# Nanobody design against a BMC domain-containing protein from Chlorobiales

Target sequence: MSALGIVETKGFVGALEAANAMLKAGNVELVSKEAIGGGYVAVVVKGEQPAVKHAVEAGAIAAQRAGELISAHMLENPHEHLYRLLSKV

Starting nanobody, numbered sequentially like the target: EVQLQASGGGFVQPGGSLRLSCAASGATSNLVVAGWFRQAPGKEREFVSAIGLSSPNVHYYADSVKGRFTISRDNSKNTVYLQMNSLRAEDTATYYCAWTRFGSGSGQTEYWGQGTQVTVSS

Modelled complex:
Amino acid sequence: MSALGIVETKGFVGALEAANAMLKAGNVELVSKEAIGGGYVAVVVKGEQPAVKHAVEAGAIAAQRAGELISAHMLENPHEHLYRLLSKV
Amino acid sequence: EVQLQASGGGFVQPGGSLRLSCAASGATSNLVVAGWFRQAPGKEREFVSAIGLSSPNVHYYADSVKGRFTISRDNSKNTVYLQMNSLRAEDTATYYCAWTRFGSGSGQTEYWGQGTQVTVSS
Repeated sequence: MSALGIVETKGFVGALEAANAMLKAGNVELVSKEAIGGGYVAVVVKGEQPAVKHAVEAGAIAAQRAGELISAHMLENPHEHLYRLLSKV
Repeated sequence: EVQLQASGGGFVQPGGSLRLSCAASGATSNLVVAGWFRQAPGKEREFVSAIGLSSPNVHYYADSVKGRFTISRDNSKNTVYLQMNSLRAEDTATYYCAWTRFGSGSGQTEYWGQGTQVTVSS
């Protein structure tokens, strides 16, 4: 299991822009898109730590370009069960 | 607890060049992205450029500045730069730097500088 990268946006367009940028910037897999409430969306990817860090950098920039970056996070060593929870909606 | 100091603005003729600097100090660990925004009087703040802080090949430019502006970073000084070439009157604005860090539950993940004025006058 690898690191998780998370970019939180306000609005669906920002989330799409962030997700697209994350997938193009690094060898990462999209794990989930979480509607948090209040129009906030979190995009979660997984991969090796260097790739996840690059992806979060690209996703955060894309969200800033859309005007709606809320937060950026990386979990370096997430517990195995966390991956399963994110994969089950 | 991240402090940003933007500098390098000034008065320049069209076609001229300026280099902006933005130095970060304080709790600078876990910084992710640094970028530049600008705001002309009576207009909304707009994105100019941004760069990834651990991967310098992750960078972006607004279409209006692409080919004329170059963003770069000096890790040893926690400083990001914007080299602005071929300046035009429409580039006149207050330029703000912004830095993003990984969140830790404290809430604040974006930090903004006070701005530096760039004036391009024919």

All structures and binding outcomes here come from computational prediction, not measurement.

## The CDR1 and CDR2 loops

Round 1 changes CDR2's Gly52 to Asn and Ser55 to Ile. Gly52 grazes the target's helical Glu57 and Ile61, while Ser55 hydrogen-bonds to target His54 and, through its backbone, Glu57. The variant is predicted to underperform the starting design by far and is dropped. It has no reliable placement on the target; either larger side chain might crowd the helix.

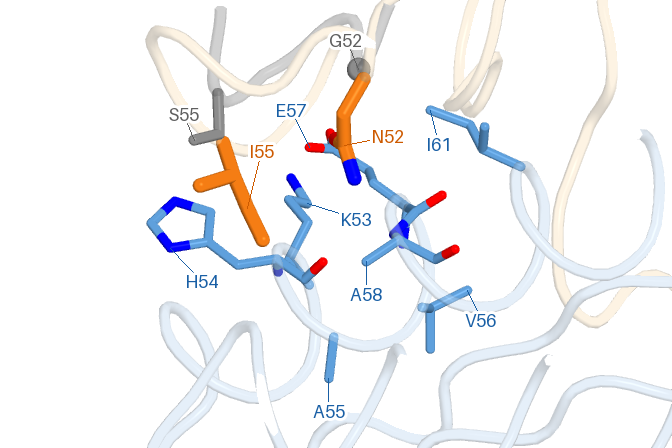
Ser55 to Ile and Gly52 to Asn, overlaid on the earlier pose near target His54, Glu57 and Ile61, with old side chains gray, new ones orange and target residues blue. Here and below, any dashes link polar atoms that lie close in one sampled model; the text counts only contacts that most of the models share.

Round 2 takes Val32 to Tyr in CDR1 and Pro56 to Gly in CDR2. Val32 rests against target Glu57; Pro56 has no lasting contact. All told, predicted binding is much weaker, and the pair is discarded. The pose becomes uncertain. Glycine may loosen CDR2, but its effect cannot be separated from the tyrosine's.

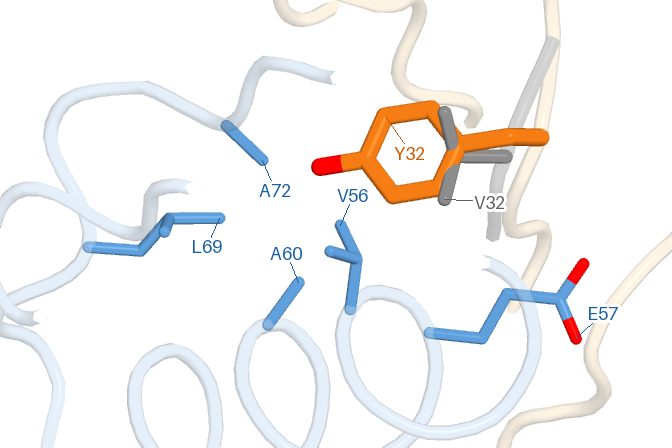
Val32 to Tyr near target Val56, Glu57 and Ala60.

Round 3 changes Ser55 to Ala, removing a hydroxyl beside target His54. The mutant looks like an improvement in the model and becomes the working design. Ala55 loses the hydrogen bond to His54 but still lies against it and keeps the backbone bond to target Glu57. A small methyl group probably suffices here and costs less to shield from water.

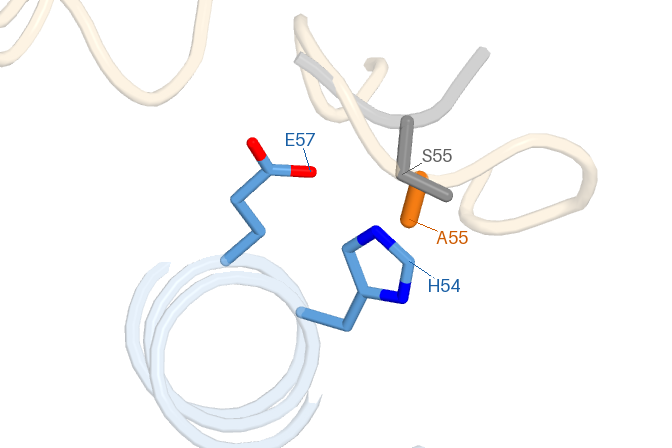
Ser55 to Ala beside target His54 and Glu57.

## CDR3 at the target strand, alongside CDR2

Round 4 pairs Ile51 to Thr in CDR2 with Gly103 to Ile in CDR3. Ile51 only brushes target Ile61. Gly103 pairs backbone to backbone with the target strand at Ala72 and also bonds to His73. The combination is predicted to be highly detrimental and is not kept. Thr51 still brushes Ile61, and Ile103 retains both bonds while adding target Ser71, so the contacts do not explain the loss.

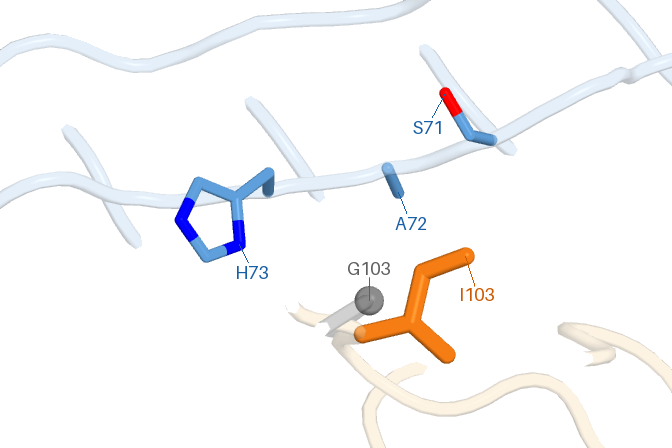
Gly103 to Ile against target Ser71, Ala72 and His73.

Round 5 changes Ala50 to Trp and Phe102 to Trp. Ala50, in CDR2, touches target Ile61; Phe102, in CDR3, lies among target Lys53, Val56, Ala72, His73 and Met74. The variant probably binds far worse, by prediction, and is set aside. No dependable pose emerges, perhaps because an indole is too large for one or both sites.

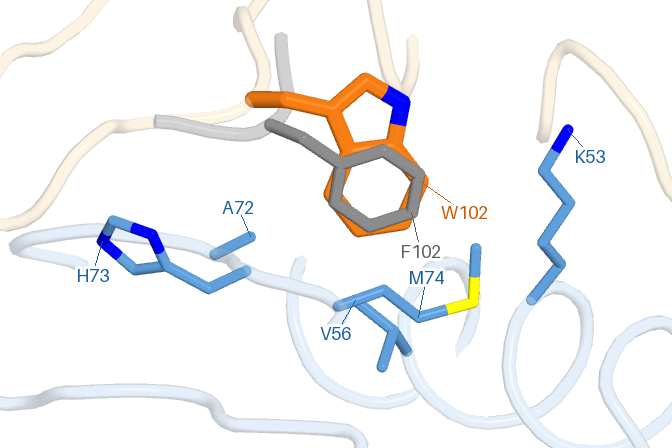
Phe102 to Trp among target Lys53, Val56, Ala72, His73 and Met74.

Round 6 takes Pro56 to Ser and, in CDR3, Arg101 to Leu. Pro56 now skims target His54, and Arg101 skims target Ala72. In the model, this pair ranks far below the working design and is dropped. The complex is unresolved. Neither original residue contributes much contact, so an effect on loop shape is plausible.

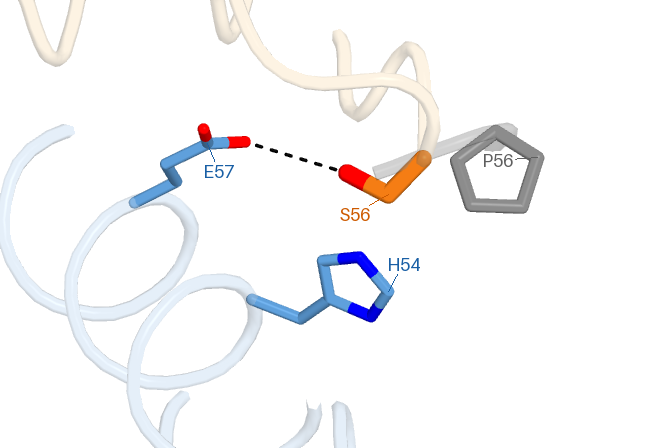
Pro56 to Ser near target His54 and Glu57.

Round 7 changes Pro56 to Lys and Gly103 to Leu, at the light touch on target His54 and the backbone link to target Ala72 and His73. Overall, computed binding is much weaker, and neither is retained. The binder finds no settled position. Proline restricts a backbone and glycine permits unusual turns, so either loop could be distorted.

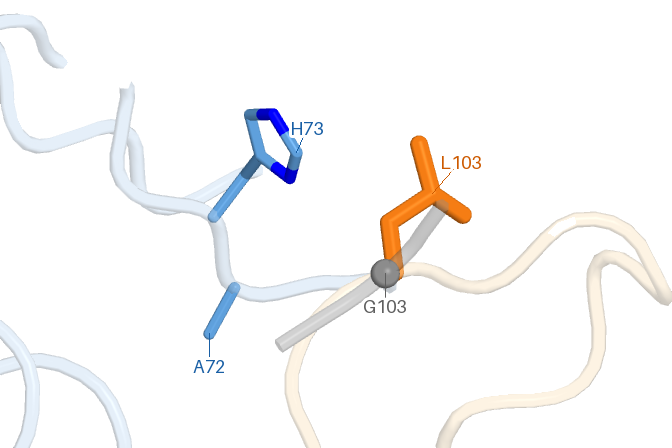
Gly103 to Leu beside target Ala72 and His73.

Round 8 combines Gly52 to Glu, close to target Glu57 and Ile61, with Phe102 to Ile, between the target's helix and strand. The mutant looks like a large step backward in the prediction and is discarded. Its placement is unclear. Glu52 could repel target Glu57, and isoleucine may fill the ring's site poorly.

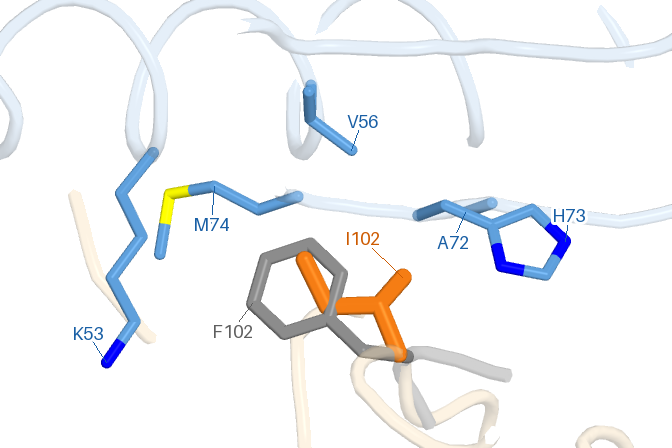
Phe102 to Ile, overlaid on the earlier pose among target Lys53, Val56, Ala72, His73 and Met74.

## Around the target's His54, Glu57 and Ile61

Round 9 changes CDR2's Ser54 to Asp. The serine touches target Lys53 and bonds to target Glu57 through both side chain and backbone. The substitution is predicted to be detrimental, so Ser54 stays. Asp54 keeps the Lys53 contact and backbone bond and gains a bond to target His54. However, it replaces the side-chain bond to Glu57 with a nearby negative charge, which likely outweighs that gain.

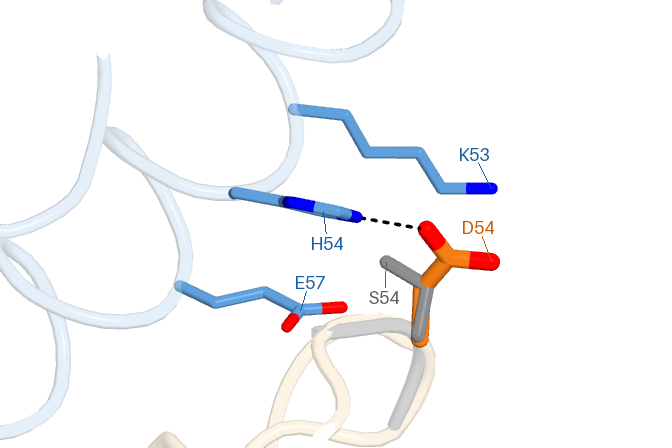
Ser54 to Asp beside target Lys53, His54 and Glu57.

Round 10 trims Ser54 to Gly and Val58 to Ala. Ser54 bonds to target Glu57, and Val58, also in CDR2, covers target Glu57 and Ala58. The model suggests far worse binding, and both are left behind. No trustworthy pose remains. Losing the hydroxyl, the nonpolar cover or both may weaken the hold on the helix.

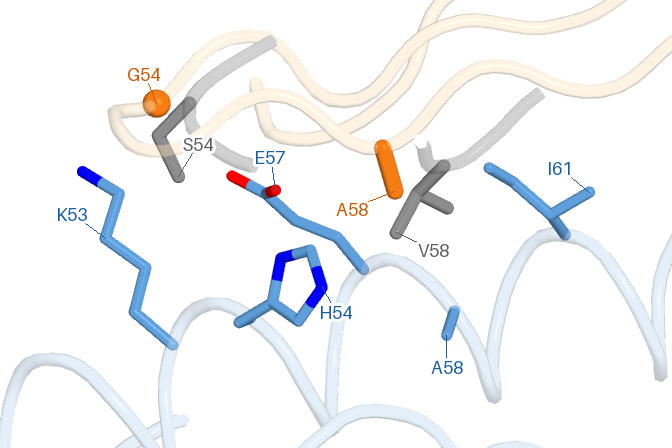
Ser54 to Gly and Val58 to Ala near target Lys53, Glu57 and Ala58.

Round 11 changes Val33 to Leu and Gly103 to Ile. Val33, in CDR1, sits against target Glu57 and Ile61, while Gly103 holds the target strand. The variant is predicted to trail the working design badly and is dropped. Its pose is undetermined. Ile103 also appeared in round 4, making it a suspect, though it is never tested alone.

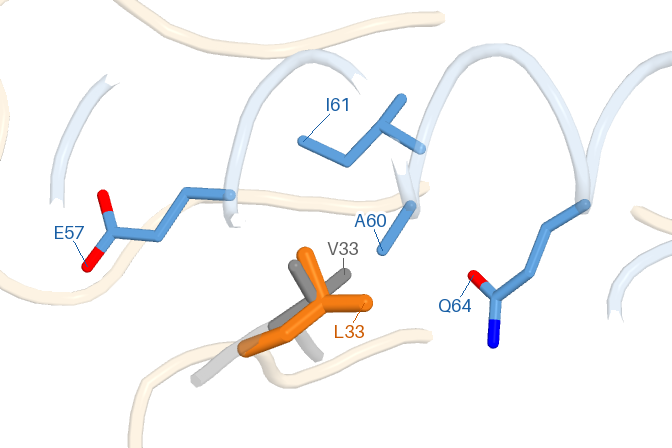
Val33 to Leu near target Glu57, Ala60, Ile61 and Gln64.

Round 12 takes Val58 to Tyr, over target Glu57 and Ala58. On balance, predicted binding is weaker, and valine stays. Tyr58 reaches instead to target His54 and Ala25, bonding to the latter's backbone. Meanwhile binder Val32 and Ala55 lose their contacts with target Glu57, and binder Ser54 no longer touches target Lys53. The ring apparently gains its reach by disturbing the neighboring fit.

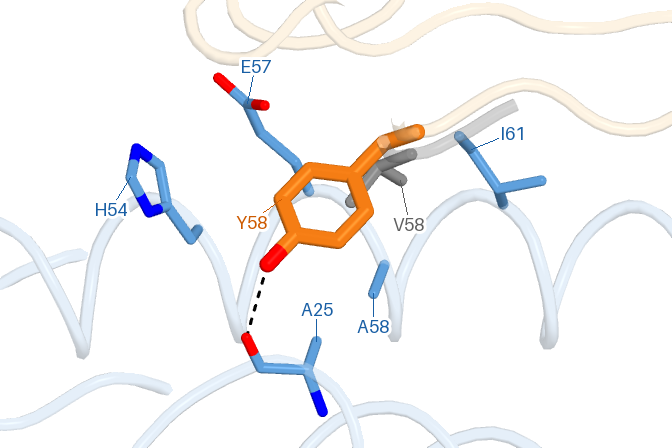
Val58 to Tyr near target Ala25, His54, Glu57 and Ala58.

Round 13 changes Ala55 to Ser, beside target His54 and Glu57, and Gly103 to Glu, at target Ala72 and His73. This looks like a major setback in the model and is not kept. The binder cannot be placed reliably. Ser55 undoes round 3, but the starting design docks with that serine, so Glu103 is the likelier disruption.

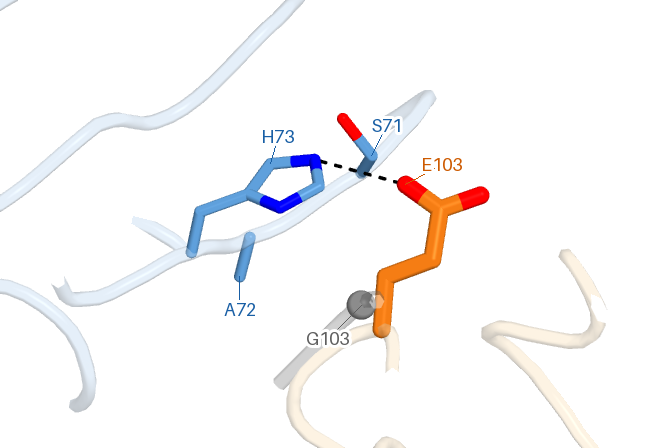
Gly103 to Glu beside target Ser71, Ala72 and His73.

Round 14 changes Val33 to Asp and Ala50 to Met. Both original residues touch target Ile61, and Val33 also meets target Glu57. The pair is predicted to be very harmful to binding and is discarded. There is no clear docking arrangement. Aspartate brings charge to a nonpolar contact beside another acid, while methionine may need too much room.

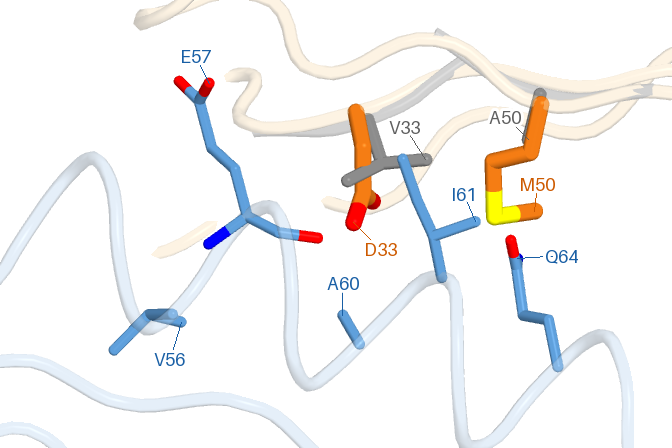
Val33 to Asp and Ala50 to Met, overlaid on the earlier pose near target Glu57 and Ile61.

## The loop margins, Gln64 and the helix face

Round 15 takes Pro56 to Val and CDR3's Ser104 to Gln. The originals make only glancing contact, with target His54 and His73 respectively. The variant is expected to bind far worse and is dropped. The pose is again uncertain. Every pair that replaces Pro56 has fared this way, suggesting a structural role without isolating one.

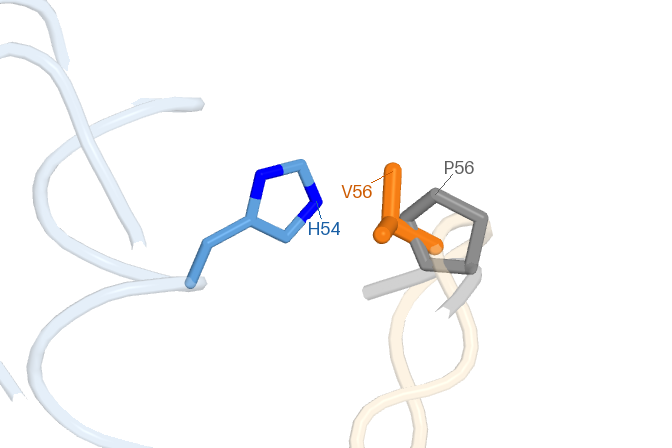
Pro56 to Val near target His54.

Round 16 changes Gly105 to Arg and Glu110 to Tyr, both in CDR3. Gly105 has no stable contact, and Glu110 hydrogen-bonds to target Gln64. The variant is predicted to outperform the working design and replaces it. Tyr110 lies against Gln64, Arg105 lightly reaches target Glu8, Ile70 and Ser71, and binder Thr109 gains contact with target Leu69. A broader CDR3 footprint may help, though neither substitution can claim the credit alone.

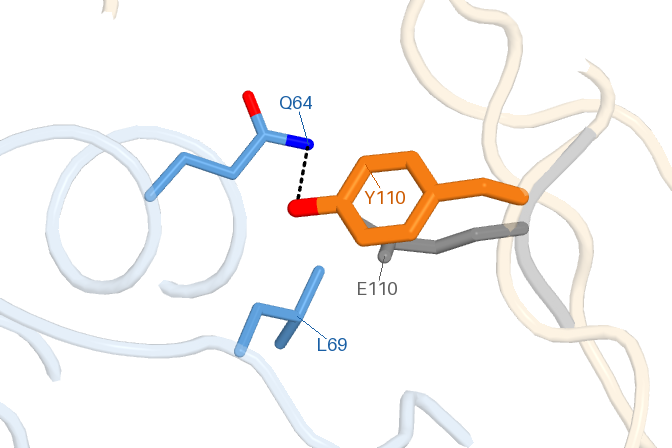
Glu110 to Tyr near target Gln64 and Leu69.

Round 17 changes Val32 to Phe and CDR3's Gln108 to Arg. Val32 now only grazes target Glu57, and Gln108 has no regular partner. Taken together, computed binding is stronger, and both join the working design. Phe32 spans target Val56, Glu57, Ala60 and Ala72, while Arg108 makes no lasting contact. Binder Arg105 gains target Tyr40, although binder Phe102 and Thr109 lose target Met74 and Leu69, respectively. Filling the largely nonpolar space between helix and strand is a plausible cause, but an indirect contribution from Arg108 remains possible.

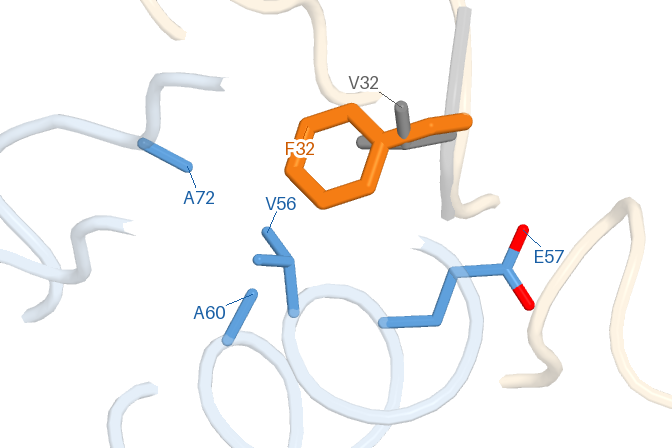
Val32 to Phe against target Val56, Glu57, Ala60 and Ala72.

Round 18 takes Phe32 to Tyr, in that same space, and Ala55 to Trp, at target His54 and Glu57. The mutant looks like a step backward in the model and is not retained. Tyr32 loses target Val56, and Trp55 bonds through its backbone to His54 instead of Glu57. Binder Pro56 settles against His54, but binder Leu53 loses its backbone bond to Glu57, and Arg105 leaves target Tyr40. The hydroxyl may suit the nonpolar site poorly, consistent with round 2, or the indole may displace CDR2.

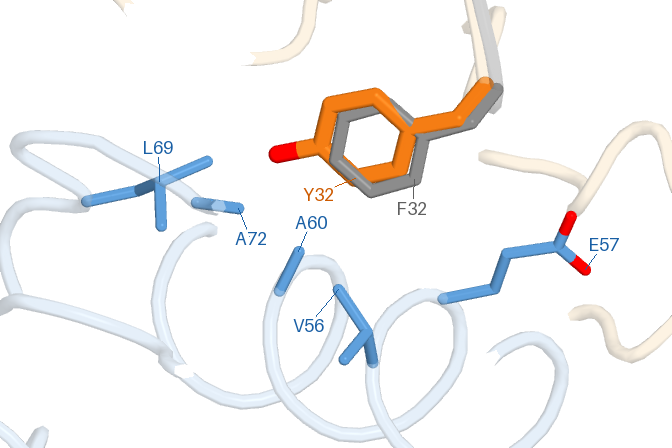
Phe32 to Tyr near target Val56, Glu57, Ala60 and Ala72.

Round 19 changes Gly52 to Pro and Tyr110 to Leu. Gly52 skims target Glu57 and Ile61; Tyr110 now both touches and hydrogen-bonds to target Gln64. The pair is predicted to be strongly detrimental and is dropped. Pro52 presses on Glu57 and Ile61, and binder Thr109 gains target Ser71. However, Leu110 scarcely reaches Gln64, framework Phe47 loses it, and binder Ala55 loses target His54 and Glu57. The hold on both ends of the helix appears to loosen.

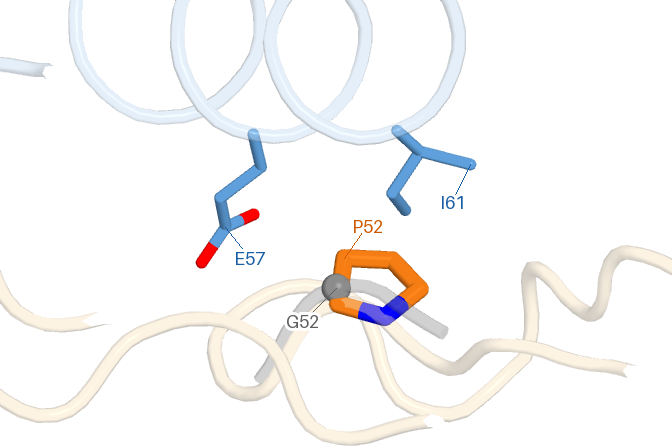
Gly52 to Pro beside target Glu57 and Ile61.

## The complex as a whole

The best design comes from round 17 and carries Val32 to Phe, Ser55 to Ala, Gly105 to Arg, Gln108 to Arg and Glu110 to Tyr. It is predicted to bind far better than the start, with a confidently modelled interface.

Final sequence: EVQLQASGGGFVQPGGSLRLSCAASGATSNLFVAGWFRQAPGKEREFVSAIGLSAPNVHYYADSVKGRFTISRDNSKNTVYLQMNSLRAEDTATYYCAWTRFGSRSGRTYYWGQGTQVTVSS

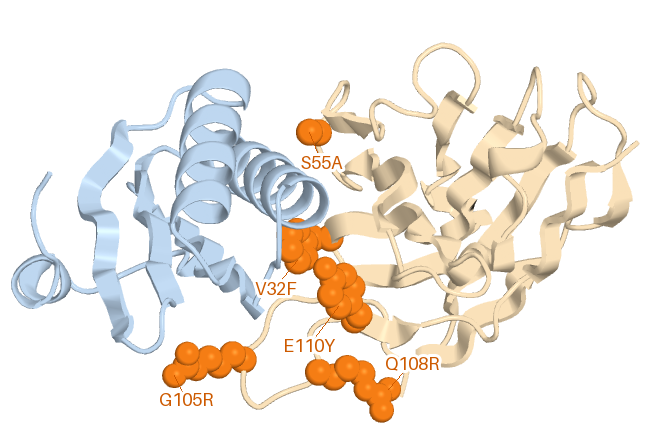
The final complex, with the target pale blue, the binder pale orange and side chains that differ from the start as orange spheres.

## What the target wants from a binder

The predictions favor a compact CDR2 against the target helix. Target Glu57 takes backbone bonds from binder Leu53, Ser54 and Ala55, plus a bond from the Ser54 hydroxyl. Single substitutions support serine over aspartate at 54, alanine over serine at 55, and valine over tyrosine at 58.

Target Ile61 is covered by binder Val33 and Ala50, best left small and nonpolar, and by the framework rings Phe47 and Tyr60. Target Gln64 meets binder Phe37 and Phe47 and hydrogen-bonds with Thr100 and Tyr110, whose ring and hydroxyl provide both cover and a polar partner.

Toward the strand, the favored design has phenylalanine at binder positions 32 and 102. Binder Gly103 and Thr109 bond to the target backbone at Ala72 and Ile70, respectively, while Arg105 forms a salt bridge with target Glu8 and rests against Tyr40 and Ile70.

The predictions argue against acids near target Glu57, extra bulk at binder positions 50, 55 and 58, and replacing binder Gly52, Pro56 or Gly103. Much of that caution rests on paired substitutions, so individual blame remains uncertain. A new contact is most promising when the existing backbone bonds survive with it.